Q: The target is ribosomal RNA large subunit methyltransferase H from Thermosipho melanesiensis.

Target sequence: MKIEVIVPGKISKHLKSAFDFYLDKLKRFCDLKISFVRLGGDINKTSKSVILNNEEKEILNKLKGRSFVLLDLYGKQIDSLEFSSLLKNKLLEGNLCFVIGGPLGISENLRRMSEKRISLSKLTFTHEMALILLLEQLFRGFKIINNEKYHY

Starting nanobody, numbered sequentially rather than by an antibody scheme: QVQLQESGGGLVQTGGSLRLSCKASGRTSLILIMAWSRQAPGKQREFVASIRVSTGAIYYSGSVKGRFTVSRDNAKETVYLQMNDLKPEDSAVYYCAALALKLVRSGKKLAVYWGRGTQVTVSS

In silico complex, binder last:
């Protein structure tokens, strides 16, 4: 089962061990690919709209016309059981791709193009932390599907 | 490993009904969820309905809720999809699917098994 996550930027050194931990934990459940794309510009020198458009182009090139689930602060807020149900349904469709916005968020065009927009919290997180949270929720979702004790 | 056999597809008029069946065989005790998905020409496969084997909990996609009913034979490894009030947009190949544990050397791994599919065609 293939899952891809597309996200602008990189994973910082201080988050690397947590990132690697969940990548390792997910290996027995799925074929997970994390696709890092180029940031859209220097926020001190380039307007937000230009940065978002540049990141949109990079994300669209990686997507190659596939449908995707967008992690978006203003998407539908869901809990871990709802996320597990979403994961189950997408596995039964045979296609699952997530998109996470960069540091300045996501373009309006990508919001409109997304198959579904979800929010993991009302709290604001950096895109790197959102990636870590997504990986933890993927692991939790698989444990729930497998009827394994992890979600309390 | 799990093997799935669908039956019951065919041609039906708008407003009509069909009942699909899916028989599971092999390591059926490792099945967690039985489900139906469908794929129309030029579209991606979409989830239709599922039943969790251990609890009987059922979930429907929004597009079929209220028209389709999933059931499971208590004595068998068979899942049914009763499709009522069929519309032309329901025309697709319908796949039986199972989310199941696969025994591997390192323990148990989650796997999805699909049947070959059965064609449902709804004429106007």
């Amino acid at each position: 089962m293939k899952i891809e996550v597309i996200v602008p930027g990189k994973i910082s050194k201080h988050l690397k061990s947590a990132f690697d931990f969940y990548l390792d934990k997910l290996k027995r459940f799925c074929d997970l690919k994390i696709s890092f794309v180029r940031l859209g510009g220097d926020i001190n020198k380039t307007s937000k709209s230009v940065i978002l458009n540049n990141e949109e182009k990079e994300i669209l090139n990686k997507l190659k016309g596939r449908s995707f689930v967008l992690l978006d602060l203003y998407g539908k807020q869901i809990d871990s059981l709802e996320f597990s149900s979403l994961l189950k349904n997408k596995l039964l469709e045979g296609n699952l791709c997530f998109v996470i916005g960069g540091p300045l968020g996501i373009s309006e065009n990508l919001r409109r193009m997304s198959e579904k927009r979800i929010s993991l919290s009302k709290l604001t997180f950096t895109h790197e932390m959102a990636l870590i949270l997504l990986l933890e929720q993927l692991f939790r979702g698989f444990k729930i599907i497998n009827n394994e004790k992890y979600h309390y | 490993q799990v093997q799935l056999q669908e039956s019951g597809g065919g041609l039906v008029q708008t407003g009509g009904s069909l009942r699909l069946s899916c028989k599971a065989s092999g390591r059926t005790s490792l099945i967690l969820i039985m489900a139906w998905s469908r794929q129309a020409p030029g579209k991606q496969r979409e989830f239709v309905a599922s039943i969790r084997v251990s609890t009987g909990a059922i979930y429907y996609s929004g597009s079929v809720k209220g028209r389709f009913t999933v059931s499971r034979d208590n004595a068998k490894e068979t899942v049914y999809l009763q499709m009522n009030d069929l519309k032309p947009e329901d025309s697709a190949v319908y796949y039986c699917a199972a989310l199941a544990l696969k025994l591997v050397r390192s323990g148990k791994k989650l796997a999805v098994y699909w049947g070959r599919g059965t064609q449902v065609t709804v004429s106007s």

A: All structures and binding effects here come from computation, not from measurement.

Q: Does the A35L/L110W variant improve binding to the target?

A: No, it is a large predicted regression. In the starting design, A35 in CDR1 rests against target L92, and L110 in CDR3 sits among target M1, F142 and I145. The variant cannot be placed reliably on the target. Both edits add bulk, so crowding is plausible, but their effects can't be separated here.

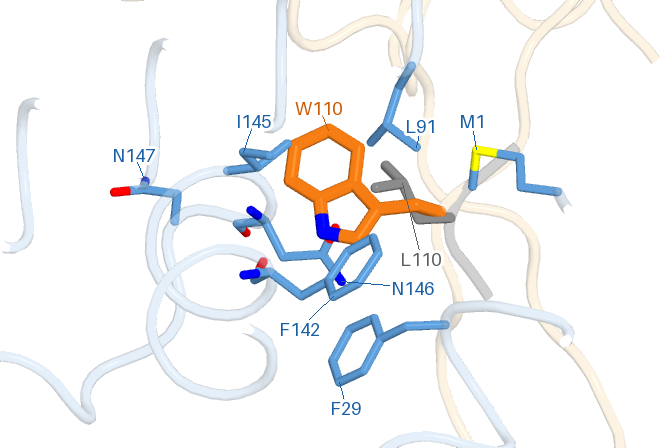
L110W near target M1, F142 and I145, with the variant laid onto the earlier pose, the old side chain gray, the new one orange and target residues blue. Each close-up shows one of several predicted models, with close polar atoms joined by dashes; a bond that most other predictions lack is treated as absent in the text.

Q: Does L32T/K109Q tend to improve or spoil binding?

A: It tends to spoil it, by prediction. Binder L32 in CDR1 grazes target I145 and N146, while threonine makes no lasting contact. In CDR3, Q109 keeps lysine's contact with target R28, reaches F29 and hydrogen-bonds to the K27 backbone. Those gains don't explain the decline, which could come from either edit.

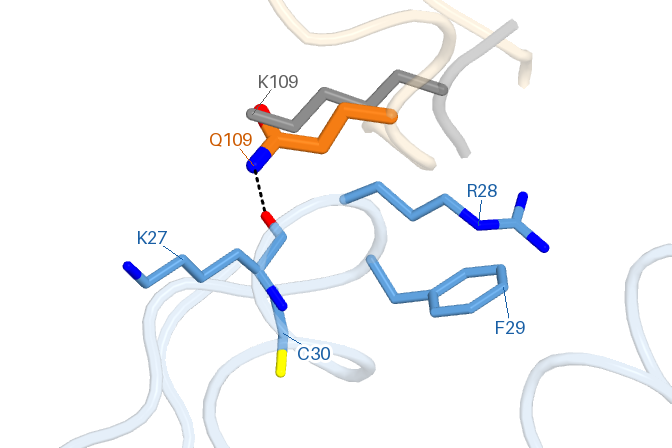
K109Q beside target K27, R28 and F29.

Q: What is your best estimate: does L99G/L110Y strengthen, weaken or preserve binding?

A: It weakens it greatly, by this computed estimate. Binder L99 in CDR3 lightly touches target K88, L92 and I145, and L110 occupies the hydrophobic patch around target F142. The variant has no dependable binding position. Glycine may loosen the loop, and tyrosine may be too large for that patch.

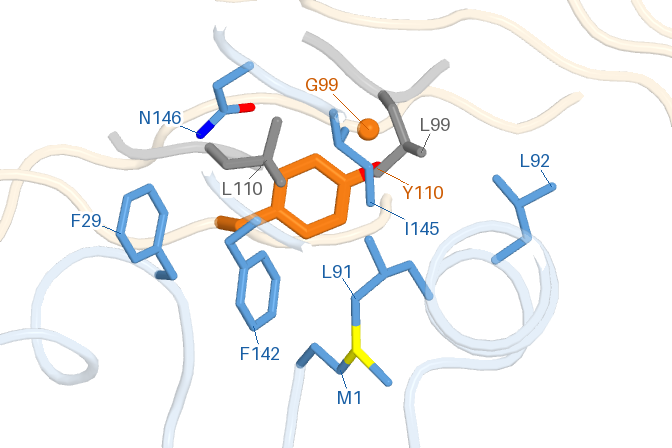
L99G/L110Y with target M1, L92, F142 and I145.

Q: What is the net effect of L110D alone?

A: A net loss in predicted binding, so the starting nanobody remains the working design. The binder docks differently, and D110 forms a salt bridge with target K116 in place of leucine's contacts with M1, F142 and I145. Burying a charge among nonpolar side chains is costly, which probably disfavors the original arrangement.

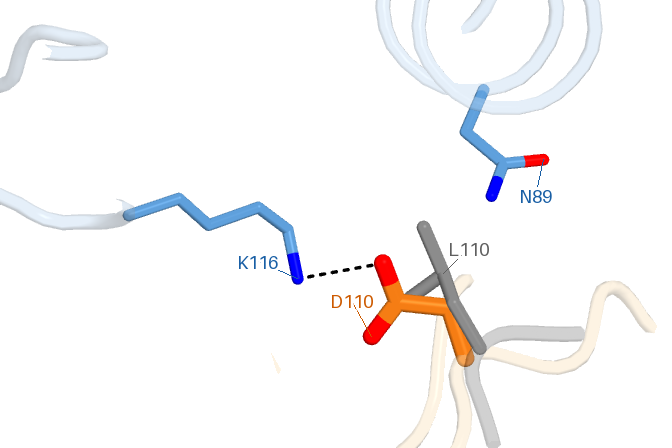
L110D with target N89 and K116, the old binder laid onto the new pose.

Q: L32Y/R52M: good idea or bad idea for binding?

A: Bad idea; predicted binding drops sharply. Binder R52 in CDR2 donates a hydrogen bond to the backbone of target I145. Methionine's side chain can't do that and lies against target E148 instead, while binder Y32 only brushes target N146. The bond from binder S50 to target K88 also goes, as does the contact of binder L110 with target M1. The lost hydrogen bonds may matter, though neither edit is isolated.

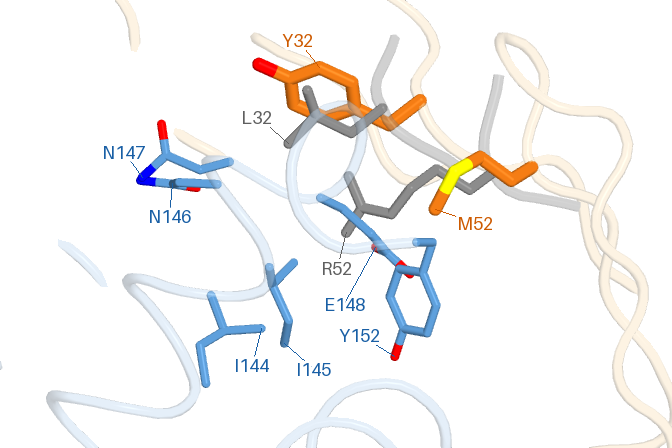
L32Y/R52M near target I145, N146 and E148.

Q: What happens to binding in the L101N variant?

A: It is predicted to go up, and L101N enters the working design. Leucine at this CDR3 position hardly meets target N146, whereas asparagine hydrogen-bonds to it. An amide is a natural partner for another amide, since each can donate and accept. Elsewhere, binder L110 loses target I145, but K109 gains a salt bridge with target D31 that may also contribute.

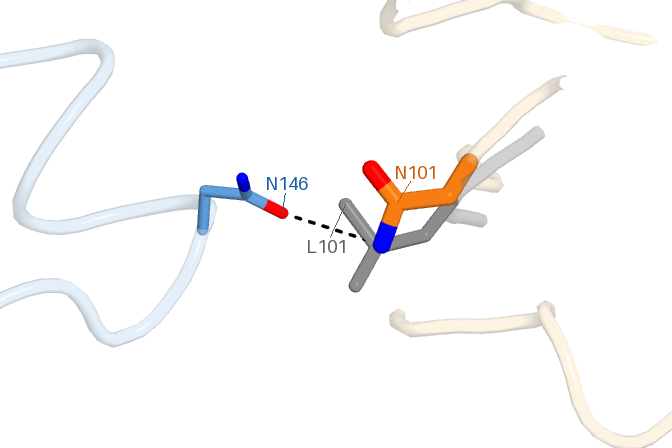
L101N beside target N146.

Q: Is I33P/A111Q an improvement on that working design?

A: No, modelled binding is much worse. Binder position 33 in CDR1 still leans on target K88, and position 111 in CDR3 still skims target M1. The changes lie elsewhere: despite some new contacts, binder S50 loses its bond to target K88, R45 leaves target E93, and L32 leaves target N146. Proline may distort the backbone, but A111Q can't be excluded.

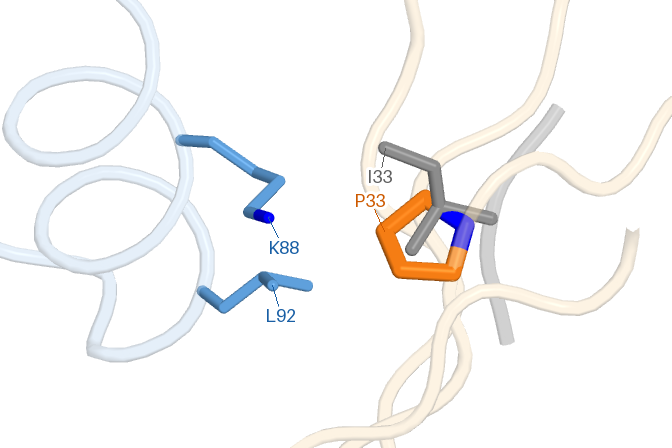
I33P with target K88 and L92.

Q: Would V112I tend to improve binding or spoil it?

A: It seems to do neither in the predictions, and it isn't kept. Valine and isoleucine at this CDR3 position both contact target M1 and L91, so the extra carbon appears to be tolerated. Binder L110 gains a backbone hydrogen bond with target R28, while K109 loses its salt bridge to target D31 and W114 loses target E93.

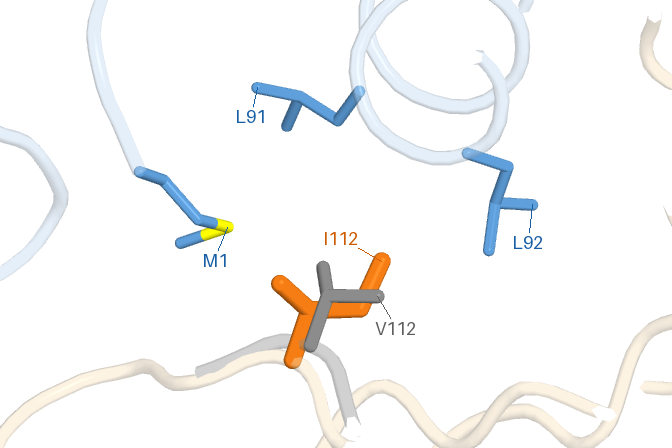
V112I near target M1, L91 and L92.

Q: Would you estimate that L32N/Y59D strengthens, weakens or preserves binding?

A: It strengthens it, by prediction, and both edits are carried forward. Binder N32 hydrogen-bonds to target N146, where leucine simply rested against it. In CDR2, Y59 only grazes target K88, but D59 forms a salt bridge with it and a hydrogen bond with target S85. Binder R52 also gains a bond to the backbone of target I144. Each edit gives a polar target residue a complementary partner, so either or both could account for the gain.

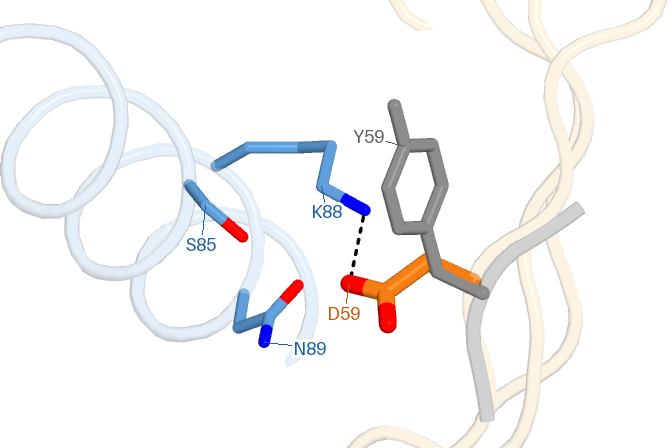
Y59D with target S85, K88 and N89.

Q: What is the net effect when the working design is altered by S50W/K108Y?

A: A large net loss in computed binding. Binder S50 in CDR2 hydrogen-bonds to target K88, while tryptophan presses against K88 and L92. Binder D59 loses its links to target S85 and K88, and that lysine ends up near the like charge of binder R52. In CDR3, K108Y trades a salt bridge with target E148 for a faint touch on R28. Both edits plausibly upset charge pairing.

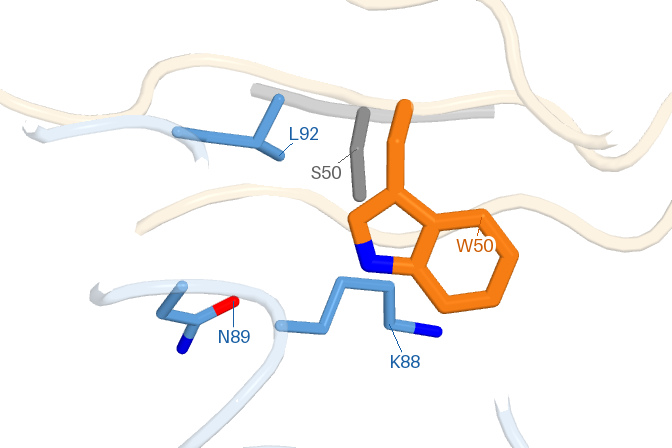
S50W with target K88, N89 and L92.

Q: Is D59Y/L99I a good or bad idea for binding?

A: Neither, really. Predicted binding holds steady, and the working design stays as it is. Restoring binder Y59 gives up the bonds to target S85 and K88, while I99 keeps leucine's contact with target L92 and adds I145. A loss and a gain may cancel, or both effects may be small.

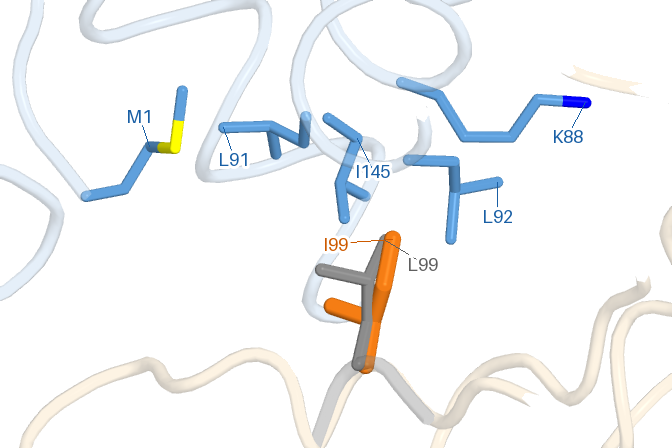
L99I near target L92 and I145.

Q: What happens to binding with N101L/V112I?

A: It is expected to stay put, so neither edit is adopted. Binder L101 gives up asparagine's hydrogen bond to target N146, while I112 reaches target L91 as well as M1, which valine in this design doesn't. That may compensate, or binder N32, also a partner of N146, may make N101 less important.

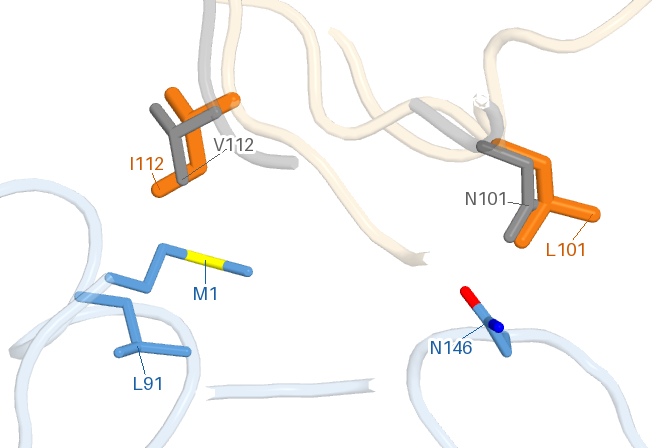
N101L/V112I with target M1, L91 and N146.

Q: Does S50Y represent an improvement?

A: No, a severe regression is predicted. Binder Y50 hydrogen-bonds to target K88 just as serine does, yet binder D59 loses both its salt bridge to K88 and its bond to target S85. The same losses accompany tryptophan here, suggesting that a large ring disrupts the neighboring polar contacts even when it makes a bond of its own.

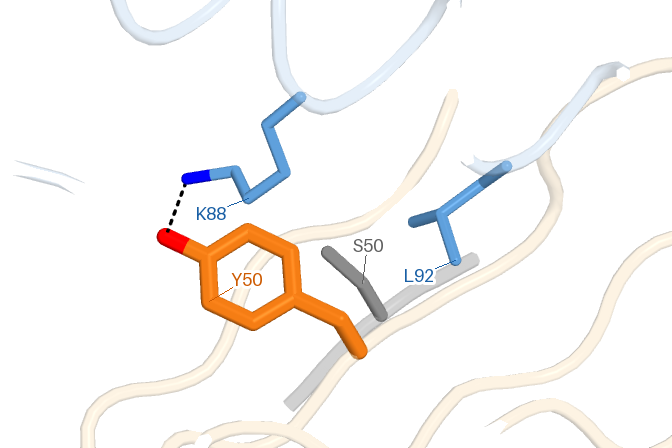
S50Y beside target K88 and L92.

Q: Does A35I tend to help binding or spoil it?

A: It tends to spoil it badly in the predictions. Binder A35 sits against target L92, and with isoleucine no reliable complex emerges. The new side chain is also hydrophobic, so the likely problem is lack of room. That fits the earlier variant containing A35L too.

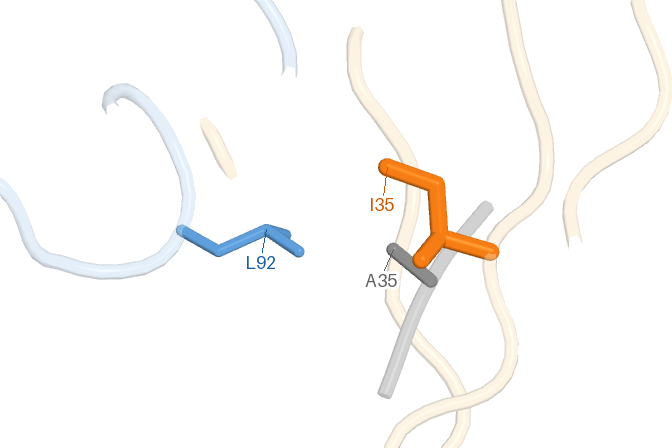
A35I beside target L92.

Q: By your best estimate, does L99I/V112I strengthen, weaken or preserve binding?

A: It strengthens it, as modelled, and both edits are kept. Binder I99 retains the contact with target L92, while position 112 extends from target M1 to L91 and L92. Binder D59 also gains a hydrogen bond to target N89, and N32 settles against target N146. The isoleucines may jointly fit better around L92. V112I alone is neutral in an earlier design and L99I never appears alone, so the credit can't be divided.

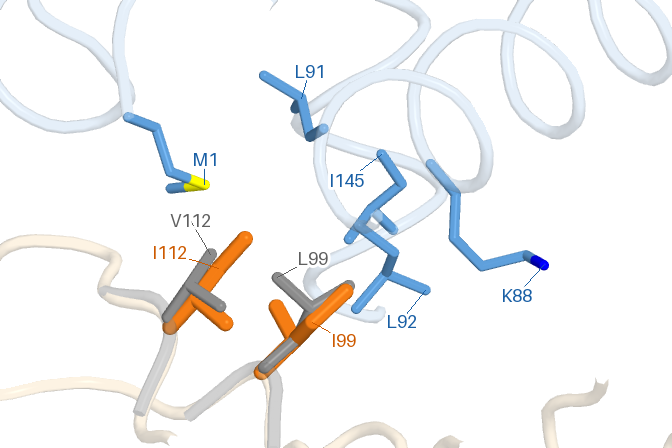
L99I/V112I with target M1, L91 and L92.

Q: Which design is best overall?

A: The one carrying L32N/Y59D/L99I/L101N/V112I. Its predicted binding is far better than the starting nanobody's, and its interface is modelled with confidence.

Final sequence: QVQLQESGGGLVQTGGSLRLSCKASGRTSLINIMAWSRQAPGKQREFVASIRVSTGAIDYSGSVKGRFTVSRDNAKETVYLQMNDLKPEDSAVYYCAAIANKLVRSGKKLAIYWGRGTQVTVSS

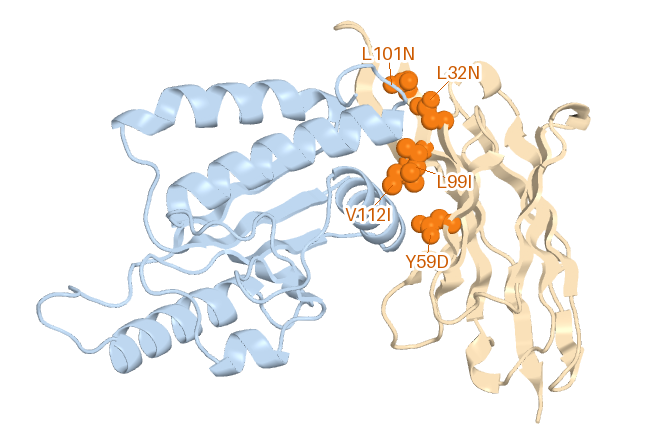
The whole final complex, with the target pale blue, the binder pale orange and side chains that differ from the start as orange spheres.

Q: What does this target want from a binder?

A: The predictions favor a close hydrophobic fit around target L92, supplied by a small A35, aliphatic I99 and I112, and the framework aromatics F47 and W114. The binder's framework also holds the backbone of target L92 and E93 through hydrogen bonds from S37 and the F47 backbone. Leucine is favored at binder position 110, against target M1, F29 and F142.

Around that core, they favor matched polar partners. Target K88 pairs with a small S50 and an acidic D59, which also reaches target S85 and N89. Target N146 pairs with the amides of binder N32 and N101, and binder R52 bonds to the backbone of target I144 and I145. D59 and N101 look useful rather than essential, since each can be reverted alongside another edit with little change.

The predictions argue against larger side chains at binder position 35, aromatic rings at 50 and a negative charge at 110. Aromatics at 110, proline at 33, glycine at 99 and replacing R52 also look risky, though that evidence comes only from paired edits.